The target is a bacterial DUF4249 family protein.

Target sequence: MKTLLKNLFFLVILTSFLGLSHSCKNNDPSVIKIYVRSASNQLVGDAQVIIVGDVNSNPTTNPYVDTLISNSSGFAQFNMAPYYDAAEKDQTVAYFDVFVKSDTKIAEGYIRSRKHTTAVESIFLPL

Starting minibinder sequence: DEEEEKEVAELVKKLDVSSILELKRSKVALFTVNDNLYLYFPKSKRVVKGNGSSAVADILKEFGEEVDRKVVAEALKEIKKFLAKQ

Computed backbone of the complex, before any changes:
């Protein structure tokens, strides 16, 4: 009888702990990371990178545009908090057209973003 | 169509429009008005002020198409309304 009560008490504590963990908010940042690569797969800095919300996606993405310059490590990293914070409730997925220009070379791509994740894509410039 | 072209020309002058293009996939029309970027969505007839300037529009020209003239007239009217609310 005493041993059974100890085991039951331990199970209640363990279950309660799991319940608390499950209810915690996700605070991971929402990030889009775009690598710019040459046709020979070399990382490219100082490239213009533009993301534009695809309002024709399913589910629909809200109107949005942002721009950055790729850094010396060959990527642009967008903080998507302004996008998701401005969205009306419950939007967790969004789709973006990606436009890249480096000197005279241009390329485009597409990326899916999820709230509280880092989405990563490489965009290859032509020869 | 002479009246529509005249109306468009007057709005272009009045609003100081410098760039007009349409993105191929999304069909979003982009306008530069007084060095500010505006997005027009033809289906919903919504205007959104873009994050960026005419420099962003100049880059996007490389990926865009000419906008239908009826859409241009419609967009400029909606942009005028949008600006009047500010």
């Amino acid at each position: 009888m005493k041993t059974l009560l100890k085991n039951l008490f331990f199970l209640v504590i363990l279950t309660s702990f799991l319940g608390l963990s499950h209810s915690c908010k996700n605070n991971d940042p929402s990030v889009i990371k775009i690598y710019v690569r040459s046709a020979s797969n070399q990382l490219v800095g100082d490239a213009q990178v533009i993301i534009v919300g695809d309002v024709n996606s399913n589910p629909t993405t809200n109107p949005y545009v942002d721009t950055l310059i790729s850094n010396s490590s060959g990527f642009a990293q967008f903080n998507m908090a302004p996008y998701y914070d401005a969205a009306e409730k419950d939007q967790t997925v969004a789709y973006f057209d990606v436009f890249v220009k480096s000197d005279t070379k241009i390329a485009e791509g597409y990326i899916r973003s999820r709230k509280h994740t880092t989405a990563v894509e490489s965009i290859f410039l032509p020869l | 169509d002479e009246e529509e072209e005249k109306e468009v020309a007057e709005l272009v002058k009045k609003l100081d429009v410098s760039s007009i293009l349409e993105l191929k996939r999304s069909k979003v029309a982009l306008f530069t008005v007084n060095d500010n970027l505006y997005l027009y969505f033809p289906k919903s007839k919504r205007v959104v002020k873009g994050n960026g300037s005419s420099a962003v529009a100049d880059i996007l020209k490389e990926f865009g198409e000419e906008v239908d003239r009826k859409v241009v007239a419609e967009a400029l009217k909606e942009i005028k309304k949008f600006l009047a609310k500010q």

All structures and outcomes here are computed predictions rather than laboratory measurements.

## Mutant 1

Q: Binder residues Glu22 and Lys43 have no lasting contact with the target. Is Glu22Ala/Lys43Ala bad news for binding?

A: No, it's neutral news: predicted binding is about the same, and the starting design remains the current lead. Neither alanine engages the target, so there was probably little to lose.

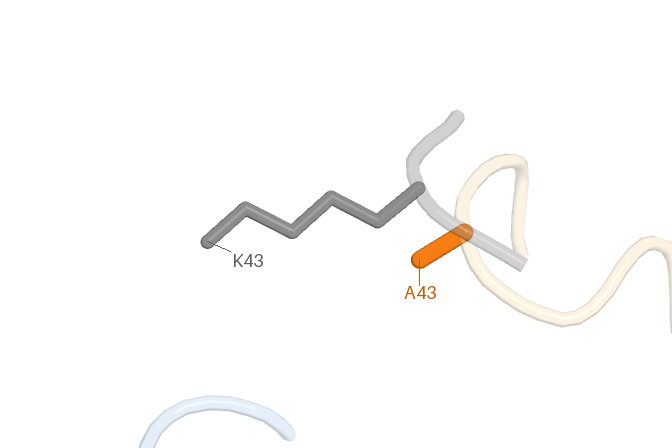
Lys43Ala, with the old side chain gray and the new one orange; target residues, blue in other close-ups, are too distant to be drawn. Only one of the repeated predictions is pictured each time, with dashes for its possible hydrogen bonds; some don't hold up in repeat predictions, and the text doesn't count them.

## Mutant 2

Q: On the binder's strands, Leu23 rests against target Val52 and Phe99, and Val48 against target Pro63. Does Leu23Ile/Val48Ala leave binding intact?

A: No, it impairs predicted binding, and no reliable bound arrangement emerges. Rebranching one hydrophobic side chain and shrinking another may loosen the fit, though their effects cannot be separated.

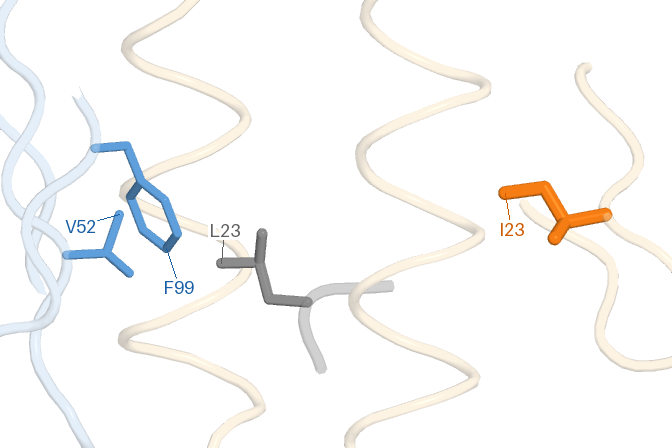
Leu23Ile overlaid on the earlier pose, beside target Val52 and Phe99.

## Mutant 3

Q: In the binder's second helix, Glu62 touches target Ile106, while Phe63 covers target Phe99, Ile106, Ala107 and Glu108. Does Glu62Met/Phe63Leu improve binding, or is it a liability?

A: It's a predicted liability, and the binder's placement becomes uncertain. Losing the charge, the broad aromatic ring or both could be responsible.

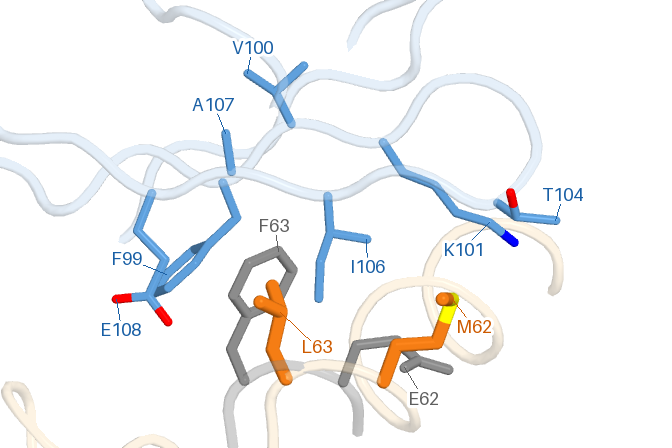
Glu62Met/Phe63Leu near target Phe99, Lys101, Ile106 and Glu108.

## Mutant 4

Q: Binder loop residue Arg25 forms a salt bridge with target Asp97 and leans on target Tyr110. Binder Arg46 grazes target Pro63, and binder Asn51 hydrogen-bonds to target Asp66. Does Arg25Trp/Arg46Tyr/Asn51His reduce binding?

A: Yes, it reduces computed binding, leaving no dependable picture of the complex. Bulky rings may fit poorly where more flexible polar side chains sat, but no single mutation can be blamed.

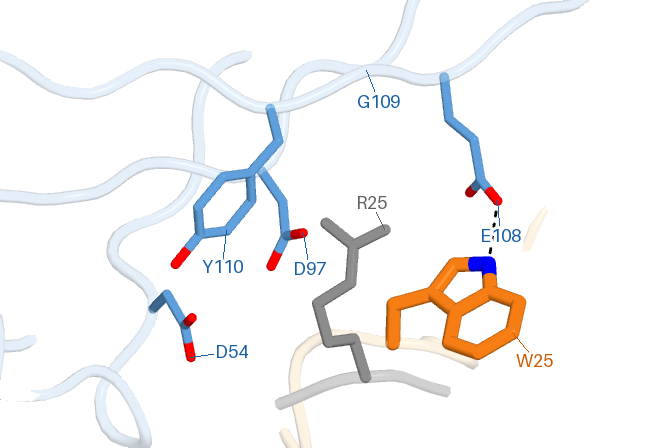
Arg25Trp near target Asp54, Asp97, Glu108 and Tyr110.

## Mutant 5

Q: Binder Arg25 pairs with target Asp97, and Leu60, in the binder's second helix, nestles against target Ile50 and Phe99. Could Arg25Asn/Leu60Ile give a tighter hold?

A: No, the expected hold is looser, with no clear docking position. Asparagine gives up a positive charge beside acidic target residues, and isoleucine branches closer to the helix backbone. Either might hurt.

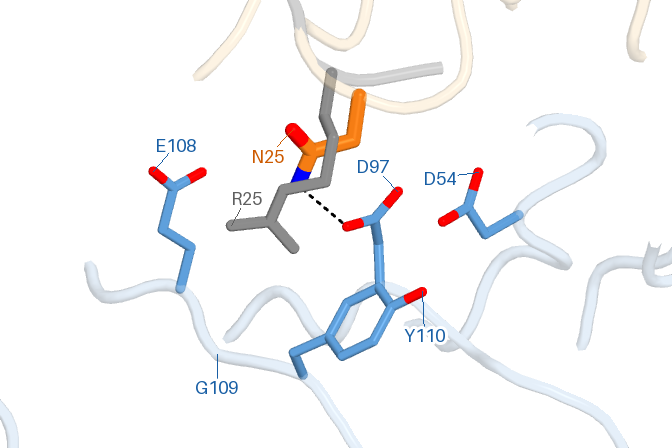
Arg25Asn near target Asp97, Glu108 and Tyr110.

## Mutant 6

Q: Ala55, in the binder's second helix, makes no consistent target contact. Is Ala55Leu bad news for binding?

A: Yes, predicted binding suffers, and the binder cannot be placed reliably. There may be too little room for leucine, although the contacts do not explain the loss.

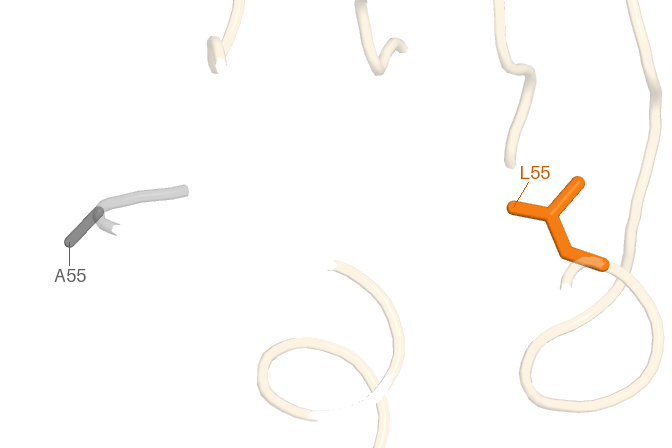
Ala55Leu overlaid on the earlier pose, with no target residue near enough to draw.

## Mutant 7

Q: Binder Arg25 bridges to target Asp97, and its neighbor Ser26 makes a backbone hydrogen bond to target Asn56. Binder Ile59 meets target Gln48, Ile50 and Lys101. Does Arg25His/Ser26Arg/Ile59Tyr leave binding intact?

A: No, modelled binding is impaired and the new contacts are unresolved. Tyrosine could crowd the second helix against the target, or the altered loop could fit less well.

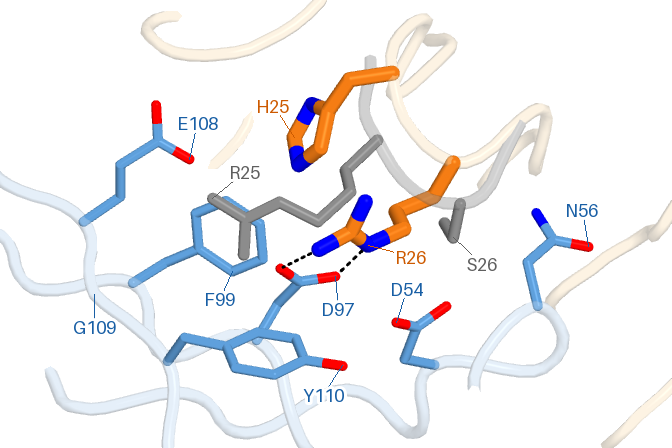
Arg25His/Ser26Arg near target Asp54, Asn56, Asp97 and Tyr110.

## Mutant 8

Q: Binder Phe63 lies across target Phe99, Ile106, Ala107 and Glu108. Does Phe63Leu alone improve binding, or is it a liability?

A: It's a liability in the prediction, again without a trustworthy pose. Leucine is still hydrophobic, so this patch probably needs the ring's size and flat shape. This mutation could be enough to account for mutant 3.

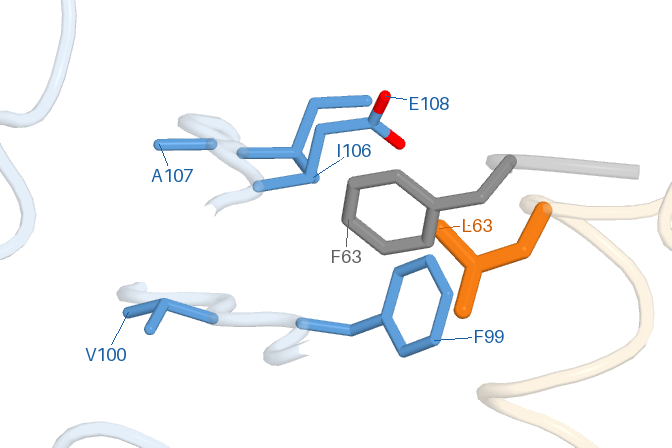
Phe63Leu overlaid on the earlier pose, beside target Phe99, Ile106, Ala107 and Glu108.

## Mutant 9

Q: Ser44 sits in a binder loop without a stable target contact. Does Ser44Val reduce binding?

A: No, it greatly increases predicted binding, and this mutant becomes the current lead. Val44 settles against target Pro63. Binder Leu39 and Phe41 gain contact with target Val52, and binder Lys43 with target Val55, while binder Ser26 loses its hydrogen bond to target Asn56. Replacing a small polar group with a nonpolar one likely helps this region close over the target's hydrophobic surface.

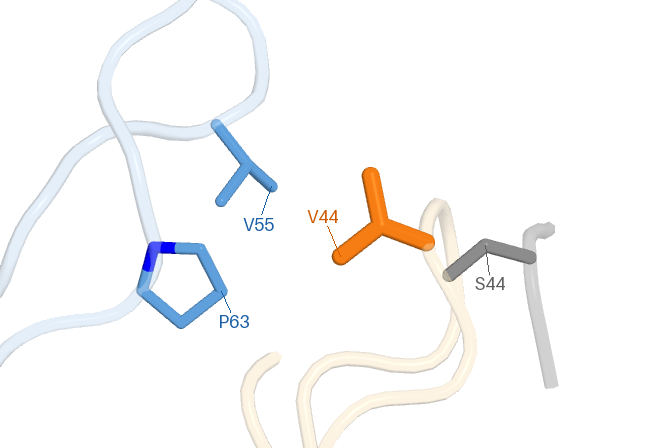
Ser44Val beside target Val55 and Pro63.

## Mutant 10

Q: Binder Lys43 now rests on target Val55 and hydrogen-bonds to its backbone and to target Asn56. Could Lys43Gln give a tighter hold?

A: No, the computed hold stays similar, so lysine is kept. Glutamine touches both residues without the hydrogen bonds, suggesting that those bonds add little. Binder Arg25 also trades its contact with target Tyr110 for a salt bridge to target Glu108.

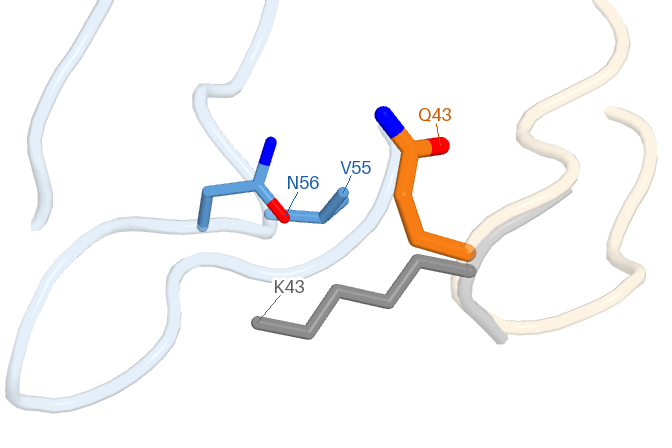
Lys43Gln beside target Val55 and Asn56.

## Mutant 11

Q: Binder Leu23 touches target Phe99, and binder Lys43 holds target Val55 and Asn56. Binder Glu62 lies along target Ile106 and Lys101, forming a salt bridge with the latter. Is Leu23Val/Lys43Tyr/Glu62Phe bad news for binding?

A: Yes, predicted binding suffers. Val23 and Phe62 keep the same target neighbors, but the salt bridge disappears, and Tyr43 touches only target Asn56. The lost charge pair or the lost Val55 contact may explain the decline.

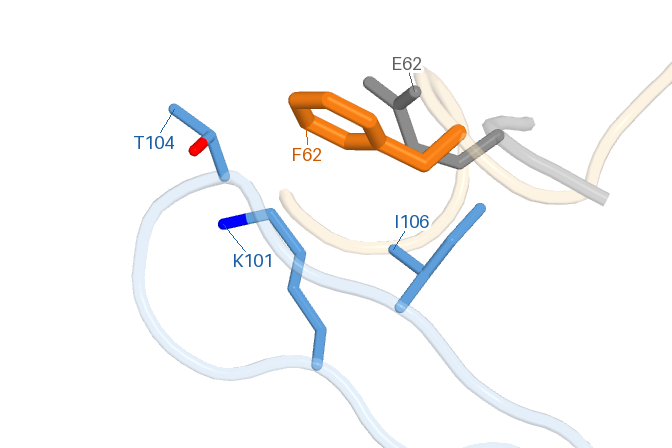
Glu62Phe beside target Lys101, Thr104 and Ile106.

## Mutant 12

Q: Binder loop residue Gly50 brushes target Val65, and binder Ile59 now meets target Gln48 and Lys101. Does Gly50Asn/Ile59Val leave binding intact?

A: Yes, and predicted binding improves, so both mutations join Ser44Val in the current lead. Asn50 still only brushes Val65, while Val59 adds contact with target Ile50. The smaller valine may seat the helix better, though neither mutation is tested alone. The gain comes despite binder Arg25 leaving target Tyr110 and binder Asn51 losing its hydrogen bond to target Asp66.

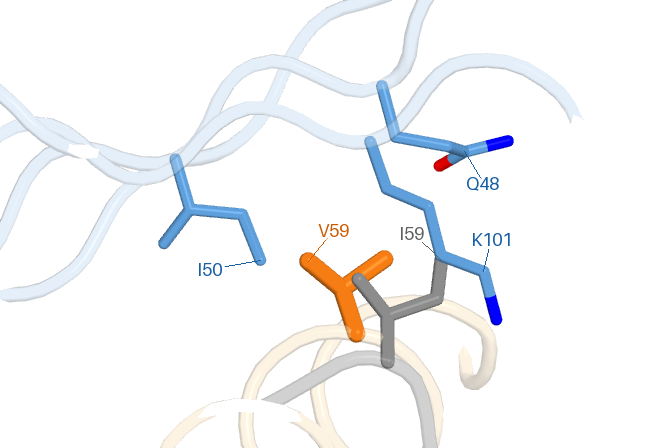
Ile59Val beside target Gln48, Ile50 and Lys101.

## Mutant 13

Q: Binder Arg25 retains its salt bridge to target Asp97, while Leu37, in the binder's third strand, has no regular target partner. Does Arg25Lys/Leu37Gly improve binding, or is it a liability?

A: It's a severe predicted liability. The binder shifts and Lys25 disengages. Binder Leu23 leaves target Phe99, and binder Lys43 no longer rests on target Val55 and Asn56. Glycine tends to destabilize strands, so it may undermine the sheet that supports the interface.

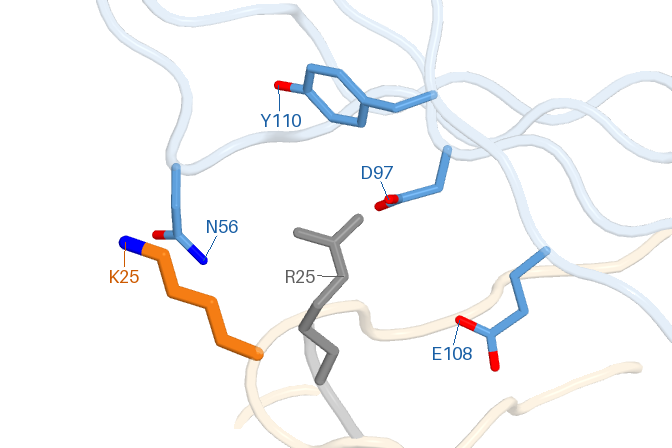
Arg25Lys near target Asn56, Asp97, Glu108 and Tyr110.

## Mutant 14

Q: Binder Arg25 pairs with target Asp97, binder loop residue Gly52 has no firm contact, and binder Val56, in the second helix, fits against target Ile50 and Thr67. Does Arg25Lys/Gly52Asn/Val56Leu reduce binding?

A: Yes, it sharply reduces modelled binding. Lys25 keeps the salt bridge, Asn52 skims target Thr67, and Leu56 retains only target Ile50. Leucine may be too long for this site, or the loop may need glycine's flexibility.

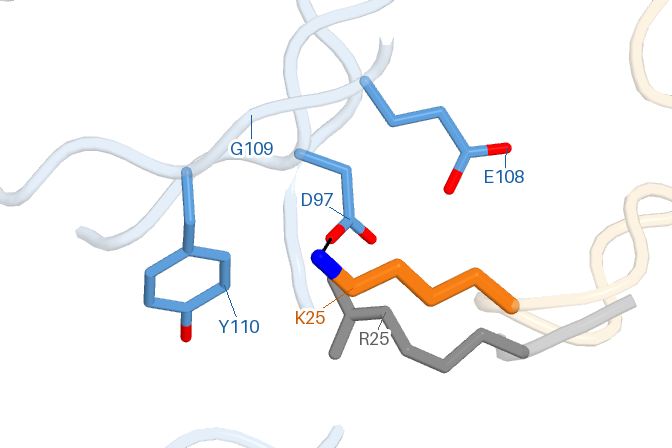
Arg25Lys near target Asp97, Glu108, Gly109 and Tyr110.

## Mutant 15

Q: Binder Asp1, at the chain's start, and Ala75, in its third helix, lack persistent target contacts, while its Arg25 bridges to target Asp97. Could Asp1Ser/Arg25Lys/Ala75Gly give a tighter hold?

A: Yes, a tighter hold is predicted, and all three mutations enter the current lead. Ser1 and Gly75 remain unengaged, while Lys25 loses the salt bridge and only grazes target Glu108. The contacts do not explain the gain, but the Asp97 bridge appears dispensable.

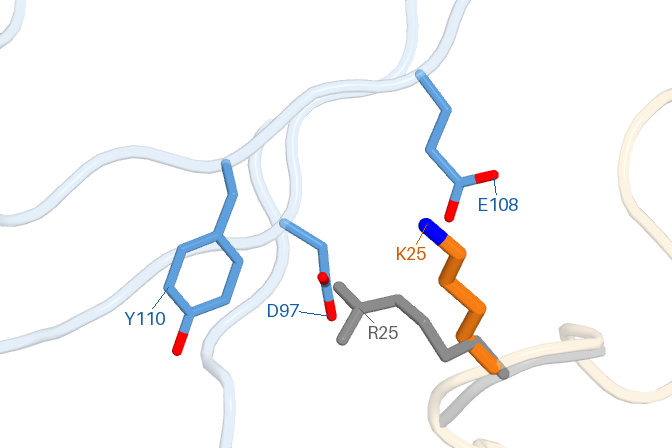
Arg25Lys near target Asp97, Glu108 and Tyr110.

## Mutant 16

Q: Leu39, in the binder's third strand, sits against target Val52 and Val65, and binder Lys43 against target Val55 and Asn56. Is Leu39Phe/Lys43Tyr bad news for binding?

A: Yes, computed binding suffers badly, and no convincing complex emerges. Phenylalanine may overfill the space by the target's valines. Tyr43 also appears in mutant 11, however, and could share the blame.

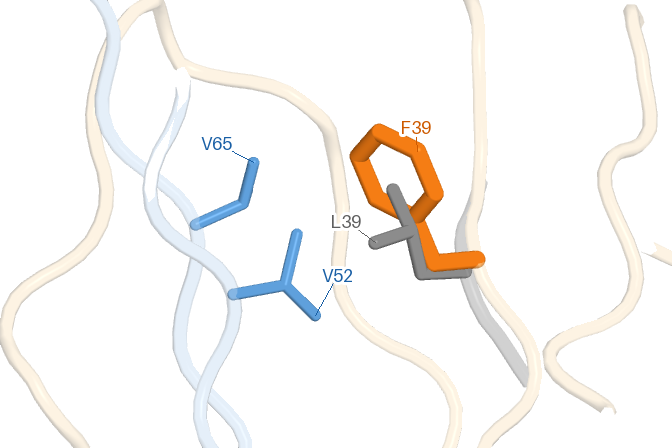
Leu39Phe overlaid on the earlier pose, beside target Val52 and Val65.

## Mutant 17

Q: Binder Ala9, in the first helix, has no sustained target contact, and binder Ala55 now skims target Gln48. Binder Glu62 lies against target Ile106 and Lys101, pairing with the lysine's charge. Does Ala9Glu/Ala55Leu/Glu62Asp leave binding intact?

A: No, it impairs predicted binding, and the current lead stands. Glu9 stays unengaged and Leu55 still only skims Gln48. The shorter Asp62 keeps the salt bridge and the Ile106 contact but no longer lies along Lys101. That may matter, as may Ala55Leu, which is unfavorable alone in mutant 6.

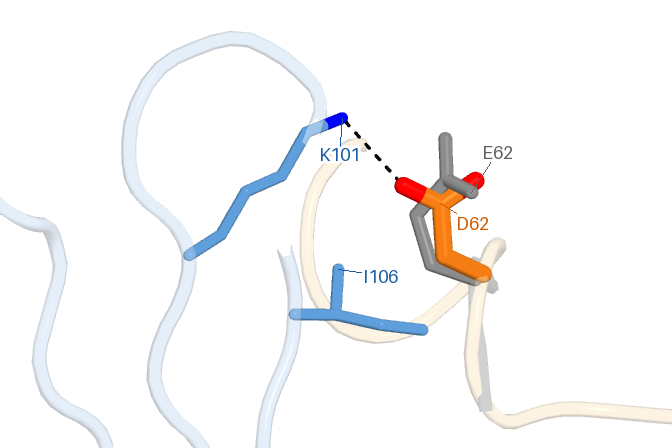
Glu62Asp beside target Lys101 and Ile106.

## The final design

The best design is mutant 15, which carries Asp1Ser/Arg25Lys/Ser44Val/Gly50Asn/Ile59Val/Ala75Gly. It is predicted to bind far better than the starting design, with a confidently modelled interface.

Final sequence: SEEEEKEVAELVKKLDVSSILELKKSKVALFTVNDNLYLYFPKVKRVVKNNGSSAVADVLKEFGEEVDRKVVAEGLKEIKKFLAKQ

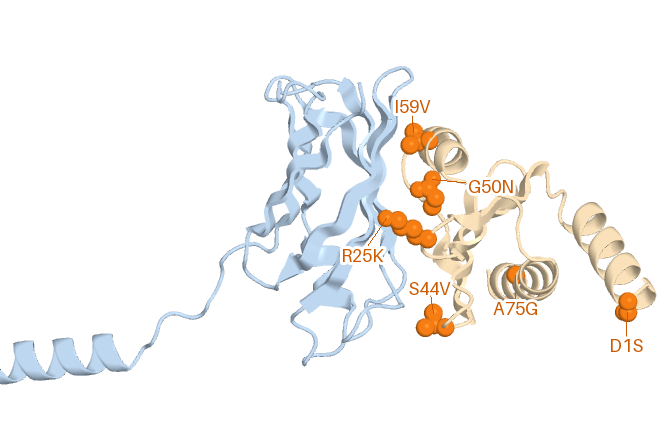
The final complex, with the target pale blue, the binder pale orange and side chains that differ from the start as orange spheres.

## What this target wants

The predictions favor a closely fitted, mostly hydrophobic face. On the binder's second helix, that means an aromatic Phe63 over target Phe99 and Ile106, with compact Val56 and Val59 joining Leu60 around target Ile50. A long acidic side chain at binder position 62 appears to suit target Lys101.

On the binder's sheet, nonpolar Leu23 meets target Phe99, Leu39 meets target Val52 and Val65, and Phe41 and Val48 reach target Pro63. The clearest gain comes from a small hydrophobic residue at binder position 44, whose valine ends up against target Val55 and Pro63. Lysine and glutamine serve similarly at binder position 43, and the starting polar bonds to target Asp66 and Asp97 seem optional.

The predictions disfavor leucine at binder positions 55 and 63. Less certainly, because these mutations come only in combinations, they also argue against aromatic rings at binder positions 25, 39, 43, 59 and 62, leucine at 56, and glycine in the supporting strand at 37.